# Nanobody substitutions against archaeal elongation factor 1-beta

The surface this nanobody covers on archaeal elongation factor 1-beta consists of several strands and two loops, with hydrophobic side chains lying among charged ones. All structures here are computed, and every effect on binding is a judgment from a structure prediction model, not a measurement.

Target sequence: MGSVAVTLKVMPEGIEVDLEALKASVRKALGSSFRTLEERPVAFGLRAIHAVAIVDDAAGGSEPLEQALSAIPGVSSVETLDVGLV

Starting binder: QWQLVESGGGLVQAGGSLRLSCTASGFILSDFPSGWYRQTAGNEREWVAFILPSDRTNYADSVKGRFTISRDNAKNTVYLQMNSLKPEDTAVYYCAAADPSPLDNKEYWGQGTPVTVSS

Structure prediction before any mutation:
Amino acid sequence: MGSVAVTLKVMPEGIEVDLEALKASVRKALGSSFRTLEERPVAFGLRAIHAVAIVDDAAGGSEPLEQALSAIPGVSSVETLDVGLV
Amino acid sequence: QWQLVESGGGLVQAGGSLRLSCTASGFILSDFPSGWYRQTAGNEREWVAFILPSDRTNYADSVKGRFTISRDNAKNTVYLQMNSLKPEDTAVYYCAAADPSPLDNKEYWGQGTPVTVSS
Repeated sequence: MGSVAVTLKVMPEGIEVDLEALKASVRKALGSSFRTLEERPVAFGLRAIHAVAIVDDAAGGSEPLEQALSAIPGVSSVETLDVGLV
Repeated sequence: QWQLVESGGGLVQAGGSLRLSCTASGFILSDFPSGWYRQTAGNEREWVAFILPSDRTNYADSVKGRFTISRDNAKNTVYLQMNSLKPEDTAVYYCAAADPSPLDNKEYWGQGTPVTVSS
């Protein structure tokens, strides 16, 4: 199976989380898989990060990336939203 | 299908307390960031307090130390305990829950419950 693009939603723990620092940590955690990210509003003044990453399907898909992102301080949850072939 | 039903609003004197309740049906409330907004006449709704699926709570600076949000998952209900109420807390209070999916950005809103704090 080839490379696939995944969109990962990263929810911060609260409005006090420094979103610029969190975006930098997301880029670092995704490493060479990272392609782009954007902020999306949620509710209550929260903003989520939607990051696009490329993964090798043989390497377990998005699960290792979800685990890496979930380990970042200030992250409440990580959800894979979309998977597409590249 | 889905519904948020609010209760507990009313008239109270300054320094008093009220407890707002919001019960969800048709979806699991604890799967969403959920909580309360308030709105005064002519102004936009502003968030007051919310609780995350992780149970982390957040409060607006104007209510910290006076309001407490909690959730009873068995009753699918979120509560706002409002203590030491002030006239500036007078507003319509709305329960809300949001699913922040880009494919389906679900927002659930209650009907609003008015709170009046007299001086």

Numbering is sequential along each chain and follows no antibody scheme. Residues belong to the binder unless marked as the target's. Each candidate is built on, and compared with, the best design so far, called the incumbent.

## P33L and S101R

Pro33 in CDR1 rests on target Phe44, while Ser101 in CDR3 has no lasting contact. With leucine and arginine in their places, predicted binding is improved, and both are carried forward.

Leu33 reaches target Met11, Phe44 and Leu46, and the Pro102 backbone gains a hydrogen bond to target Lys9. Arg101 only grazes the surface, so fuller hydrophobic packing is a plausible explanation, although neither substitution is tested alone.

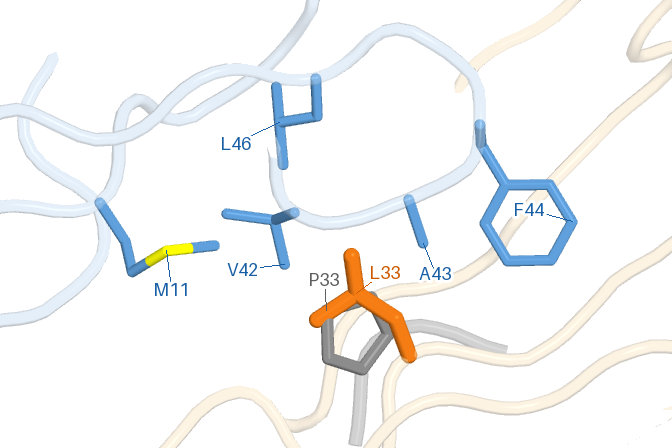
P33L beside target Met11, Phe44 and Leu46, with the old side chain gray, the new one orange and target residues blue. Dashes in these pictures mark polar contacts in a single prediction; the description keeps to bonds found in a majority of the models.

## F50L and A96K

Phe50 in CDR2 lies against target Ile15, Phe44 and Leu46, and Ala96 in CDR3 meets target Phe44. This candidate gives a predicted loss.

Leu50 misses target Ile15, and framework Trp47 loses its hydrogen bond to the target Phe44 backbone. Lys96 still touches that residue, probably bringing a charge into poorly hydrated surroundings.

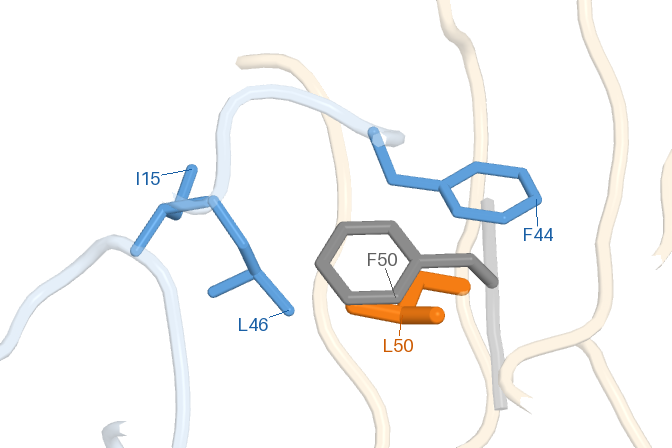
F50L with target Ile15, Phe44 and Leu46.

## L33M and A98W

Leu33 contacts target Met11, Phe44 and Leu46, while Ala98 in CDR3 brushes target Ala43. Predicted binding is sharply reduced.

Both new side chains settle against target Val42, Ala43 and Phe44, but positions 33 and 100 lose target Met11, and Pro102 loses its bond to target Lys9. The added bulk may displace CDR3.

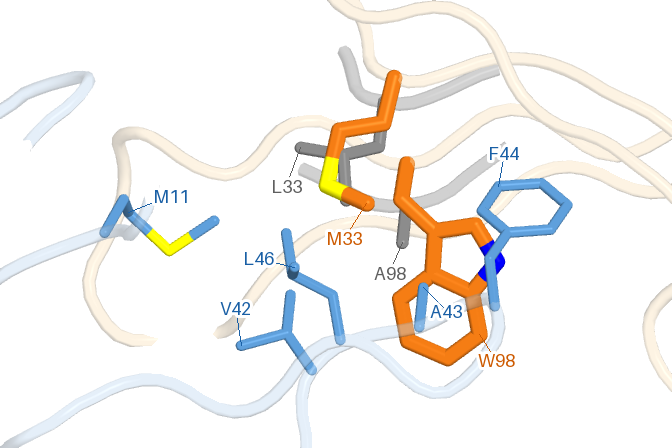
L33M and A98W near target Met11, Val42, Ala43 and Phe44.

## L33F and R101K

Leu33 occupies the hydrophobic patch around target Phe44, and Arg101 skims target Lys9, Glu79 and Leu81. The pair is computed to be strongly unfavorable.

Phe33 keeps leucine's partners and adds target Val42, Lys101 remains peripheral, and Glu107 leaves target Ala43. These contacts do not readily explain so large a loss.

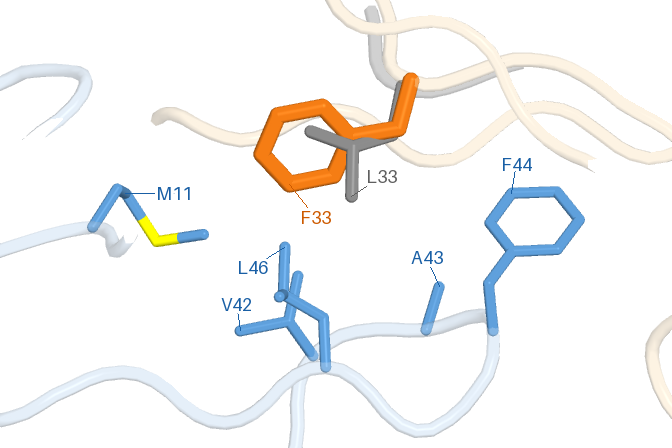
L33F among target Met11, Val42, Phe44 and Leu46.

## F50I and R56N

In CDR2, Phe50 spans target Ile15, Phe44 and Leu46, and Arg56 forms a salt bridge with target Glu13. A large predicted loss follows.

Ile50 retains only target Phe44, while Asn56 bonds to the target Glu13 backbone. Giving up both broad aromatic packing and a charge pair probably accounts for the result.

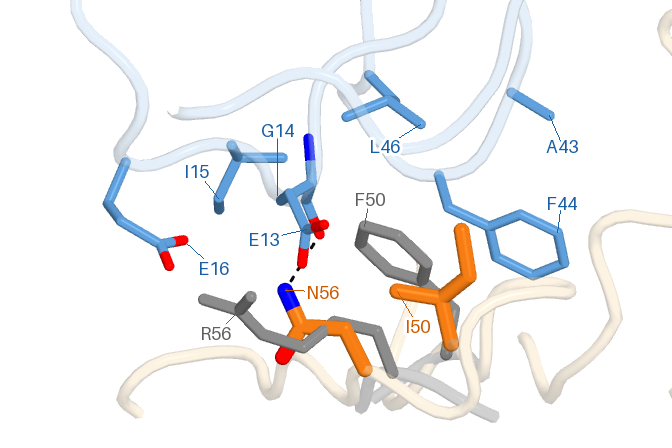
F50I and R56N with target Glu13, Ile15, Phe44 and Leu46.

## S54Q and N105L

Ser54 in CDR2 grazes target Ser76. Asn105 in CDR3 hydrogen-bonds to target Lys9 and leans on target Val42. This candidate's predicted binding is reduced.

Gln54 sits closer against target Ser76, and Leu105 keeps target Val42. However, a leucine side chain cannot accept a hydrogen bond, and Pro102 also loses its bond to target Lys9, which likely outweighs the added packing.

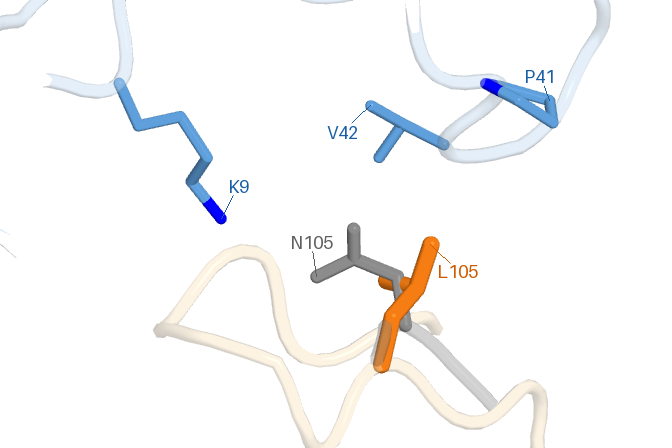
N105L beside target Lys9, Pro41 and Val42.

## R101D and N105W

Arg101 lies loosely by target Lys9, Glu79 and Leu81, while Asn105 engages target Lys9 and Val42. Predicted binding is greatly reduced.

Asp101 finds no stable partner, and Trp105 keeps only target Val42. Positions 102 and 105 both lose their bonds to target Lys9, and Pro100 leaves target Met11, suggesting a poorly seated CDR3.

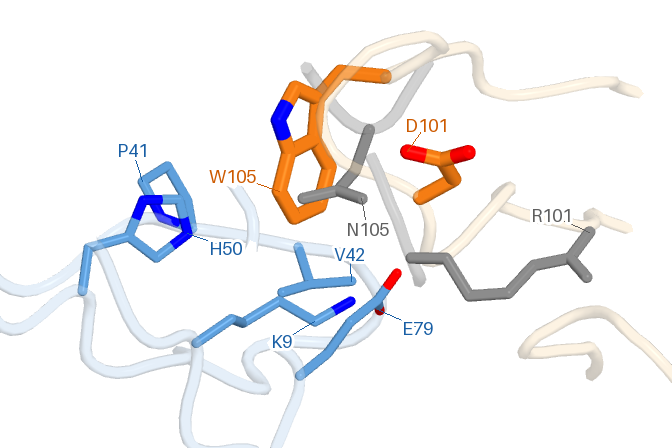
R101D and N105W near target Lys9, Val42 and Glu79.

## P100I and P102G

Both CDR3 prolines bond through their backbones to target Lys9, and Pro100 also touches target Met11. Replacing them brings a predicted gain, making this candidate the incumbent.

Those contacts survive, while Ile100 adds target Val42 and the Gly102 backbone bonds to target Glu79. Proline has a constrained backbone and no amide hydrogen, so its removal may let the loop adjust and donate the new bond.

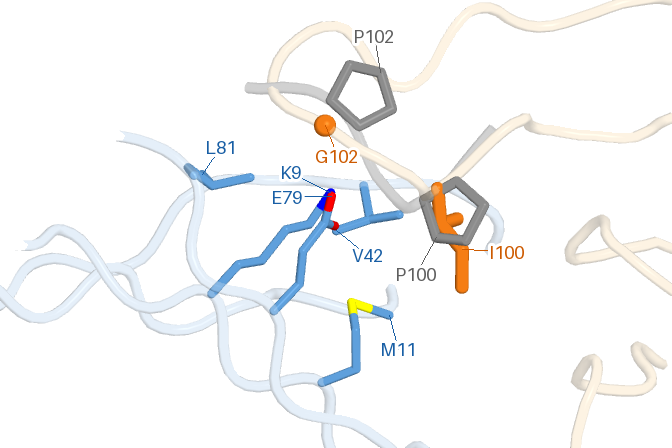
P100I and P102G with target Lys9, Met11, Val42 and Glu79.

## L33V and G102K

Leu33 now rests on target Ala43 and Phe44, and Gly102 bonds to target Lys9 and Glu79. The result is a large predicted loss.

Val33 reaches only target Phe44, Lys102 lacks the bond to target Glu79, and Leu103 leaves target Leu81. Although lysine could pair with glutamate, the loop may depend on glycine's conformational freedom.

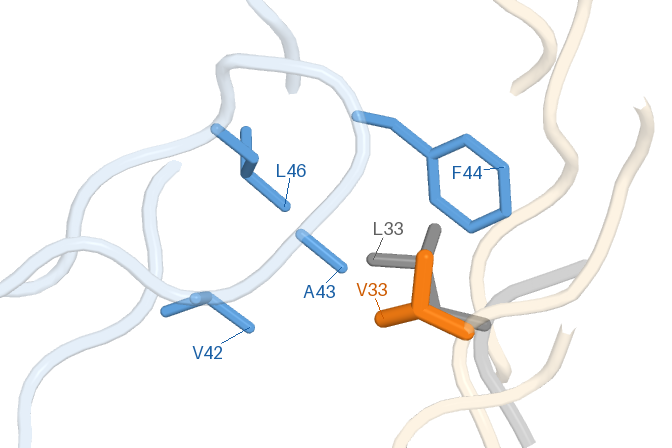
L33V beside target Ala43 and Phe44.

## L33V and R56E

Leu33 touches target Ala43 and Phe44, while Arg56 lies against target Glu13. These substitutions are computed to be unfavorable.

Val33 again keeps only target Phe44, and Glu56 puts a negative charge near target Glu13, where repulsion is likely. Since the previous candidate shares L33V and fares worse, G102K appears more costly than R56E in this setting.

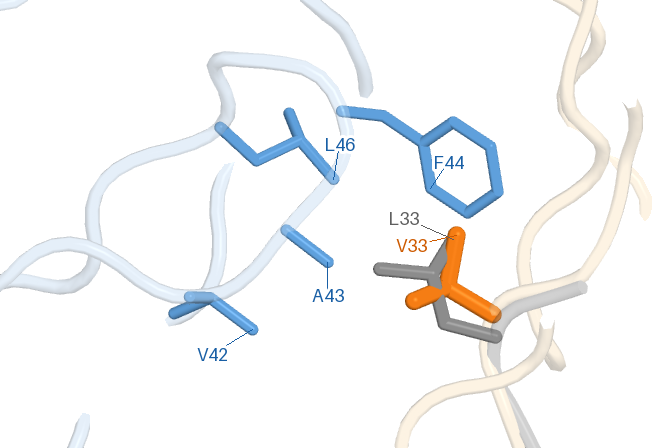
L33V with target Val42, Ala43, Phe44 and Leu46.

## L33F and N105W

Leu33 meets target Ala43 and Phe44. Asn105 touches target Val42 and bonds to target Lys9 and the target Pro41 backbone. Predicted binding is strongly reduced.

Both aromatic residues find new packing partners, but position 105 loses target Lys9 and Ile100 leaves target Val42. Each substitution has appeared in another large loss, suggesting that big rings fit these positions poorly.

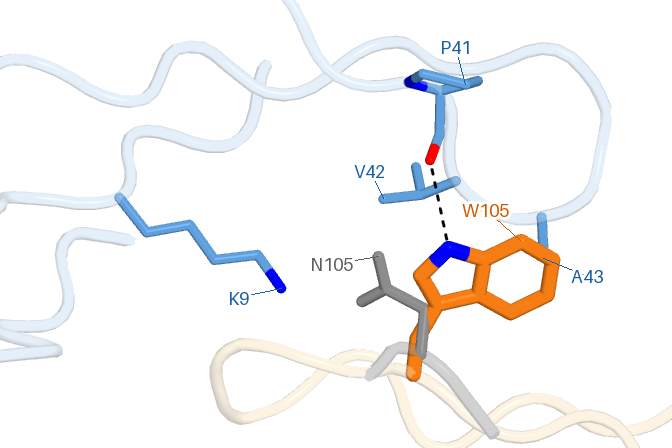
N105W near target Lys9, Pro41, Val42 and Ala43.

## G35Y and A96E

Gly35 in CDR1 just reaches target Phe44, and Ala96 sits against it. The predicted loss is large.

The complex cannot be modelled reliably, so no new contacts can be assigned. A bulky ring and a charge may leave no suitable space for target Phe44.

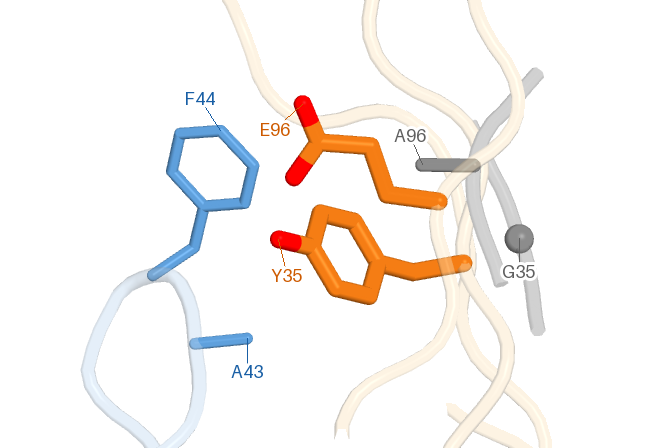
G35Y and A96E with target Ala43 and Phe44.

## F50P and L103I

Phe50 covers target Ile15, Phe44 and Leu46, while Leu103 in CDR3 contacts target Leu81. Here predicted binding is reduced.

Ile103 preserves its contact, but Pro50 keeps only target Phe44, and Trp47 loses its hydrogen bond. Reduced packing at position 50 seems the likelier cause.

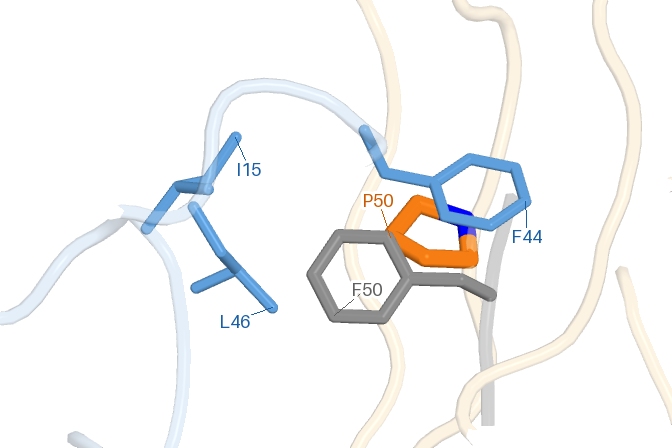
F50P beside target Ile15, Phe44 and Leu46.

## N58M and E107V

Asn58 in CDR2 bonds to the backbone of target Glu13 and Ile15 and touches target Gly14. Glu107 in CDR3 brushes target Ala43. The candidate is computed to be unfavorable.

Met58 lies against target Ile15 without those bonds, and Val107 stays marginal. The backbone of this target loop probably prefers a polar partner.

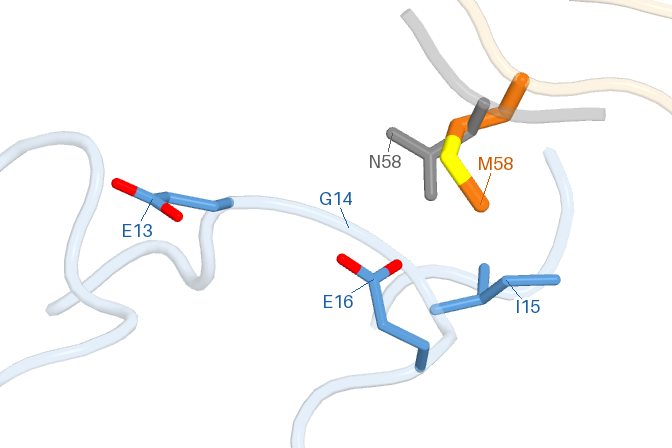
N58M along target Glu13, Gly14, Ile15 and Glu16.

## F50M and S54Q

Phe50 contacts target Ile15, Phe44 and Leu46, and Ser54 lightly meets target Ser76. Together the substitutions give a predicted loss.

Gln54 settles against target Ser76, but Met50 misses target Ile15 and the Trp47 hydrogen bond disappears. Like the other replacements at position 50, methionine seems unable to span the patch as the ring does.

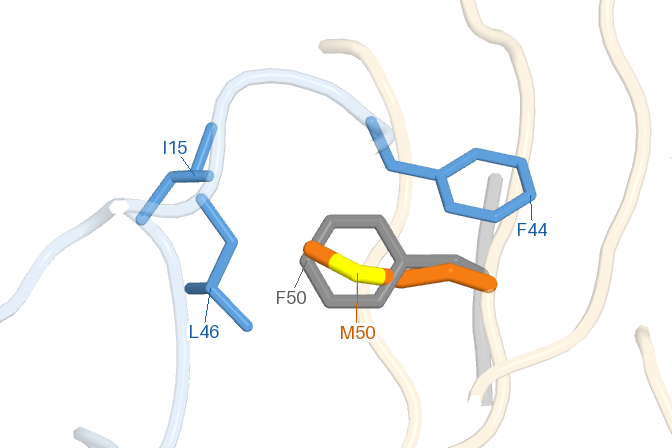
F50M with target Ile15, Phe44 and Leu46.

## A98V and L103W

Ala98 skims target Ala43, and Leu103 touches only target Leu81. Predicted binding is improved, and both substitutions enter the incumbent.

Val98 makes fuller contact with target Ala43, while Trp103 spreads over target Thr7, Arg40, His50 and Leu81. Filling a small gap and laying a broad ring across the strands may both help, even though Ile100 loses target Val42.

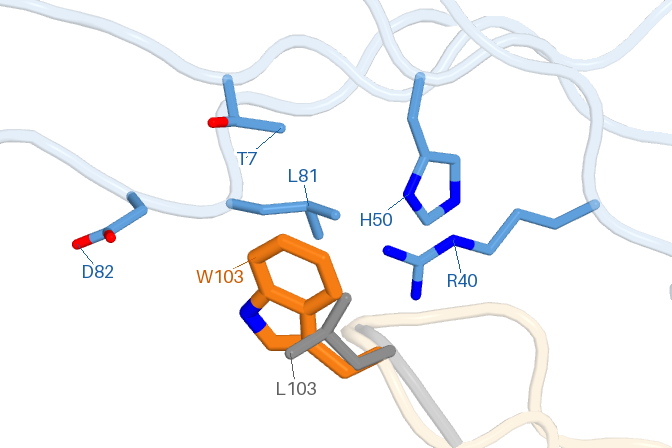
L103W among target Thr7, Arg40, His50 and Leu81.

## L52Y and A96Y

Leu52 in CDR2 rests on target Glu13, and Ala96 now only grazes target Phe44. With tyrosine at both positions, predicted binding is reduced.

Tyr52 bonds to the backbone of target Pro12, Glu13 and Gly14, and Tyr96 contacts target Ala43 and Phe44. However, Phe50 loses target Ile15, Asn58 its bond to target Glu13, and Val98 its contact with target Ala43. The new interactions apparently displace more useful ones.

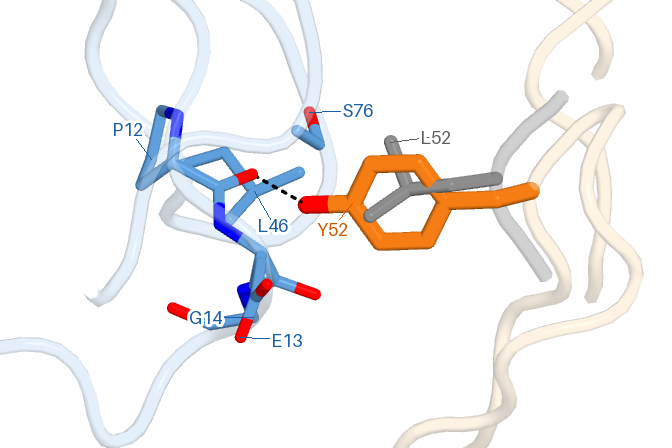
L52Y beside target Pro12, Glu13 and Gly14.

## The resulting design

The best design carries P33L, A98V, P100I, S101R, P102G and L103W. Its predicted binding is greatly improved over the start, and its interface is modelled with confidence.

Final sequence: QWQLVESGGGLVQAGGSLRLSCTASGFILSDFLSGWYRQTAGNEREWVAFILPSDRTNYADSVKGRFTISRDNAKNTVYLQMNSLKPEDTAVYYCAAVDIRGWDNKEYWGQGTPVTVSS

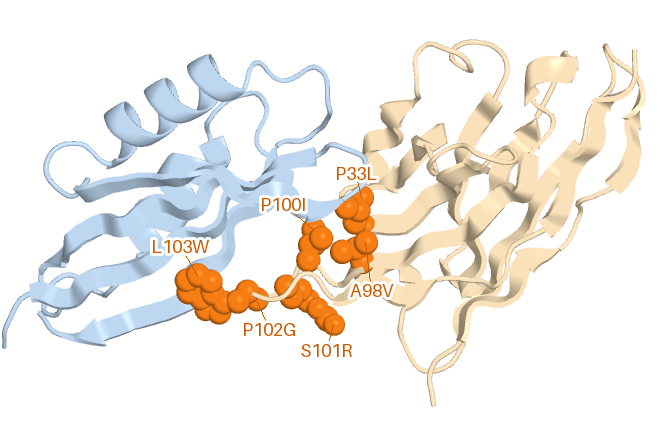
The whole complex, with the target pale blue, the binder pale orange and side chains that differ from the start as orange spheres.

## What this target wants from a binder

Because the substitutions come in pairs, preferences at single positions are inferences. The predictions favor a hydrophobic cradle for target Phe44, formed by Leu33, framework Tyr37 and Trp47, and Phe50, whose ring also reaches target Ile15 and Leu46. Along the target Glu13 loop, they favor Leu52 for packing, Arg56 for opposite charge and Asn58 for hydrogen bonds to the backbone.

In CDR3, they favor modest hydrophobic side chains at 98 and 100, glycine at 102 and a broad aromatic at 103. Asn105 and the backbones of Ile100 and Gly102 supply partners for target Lys9.

The predictions disfavor bulk or charge at 35 and 96, the tested alternatives to Leu33 and Phe50, an acid at 56, and hydrophobic replacements for Asn58 or Asn105. Added contacts tend to bring a predicted gain when the cradle and the hydrogen bonds around it stay intact.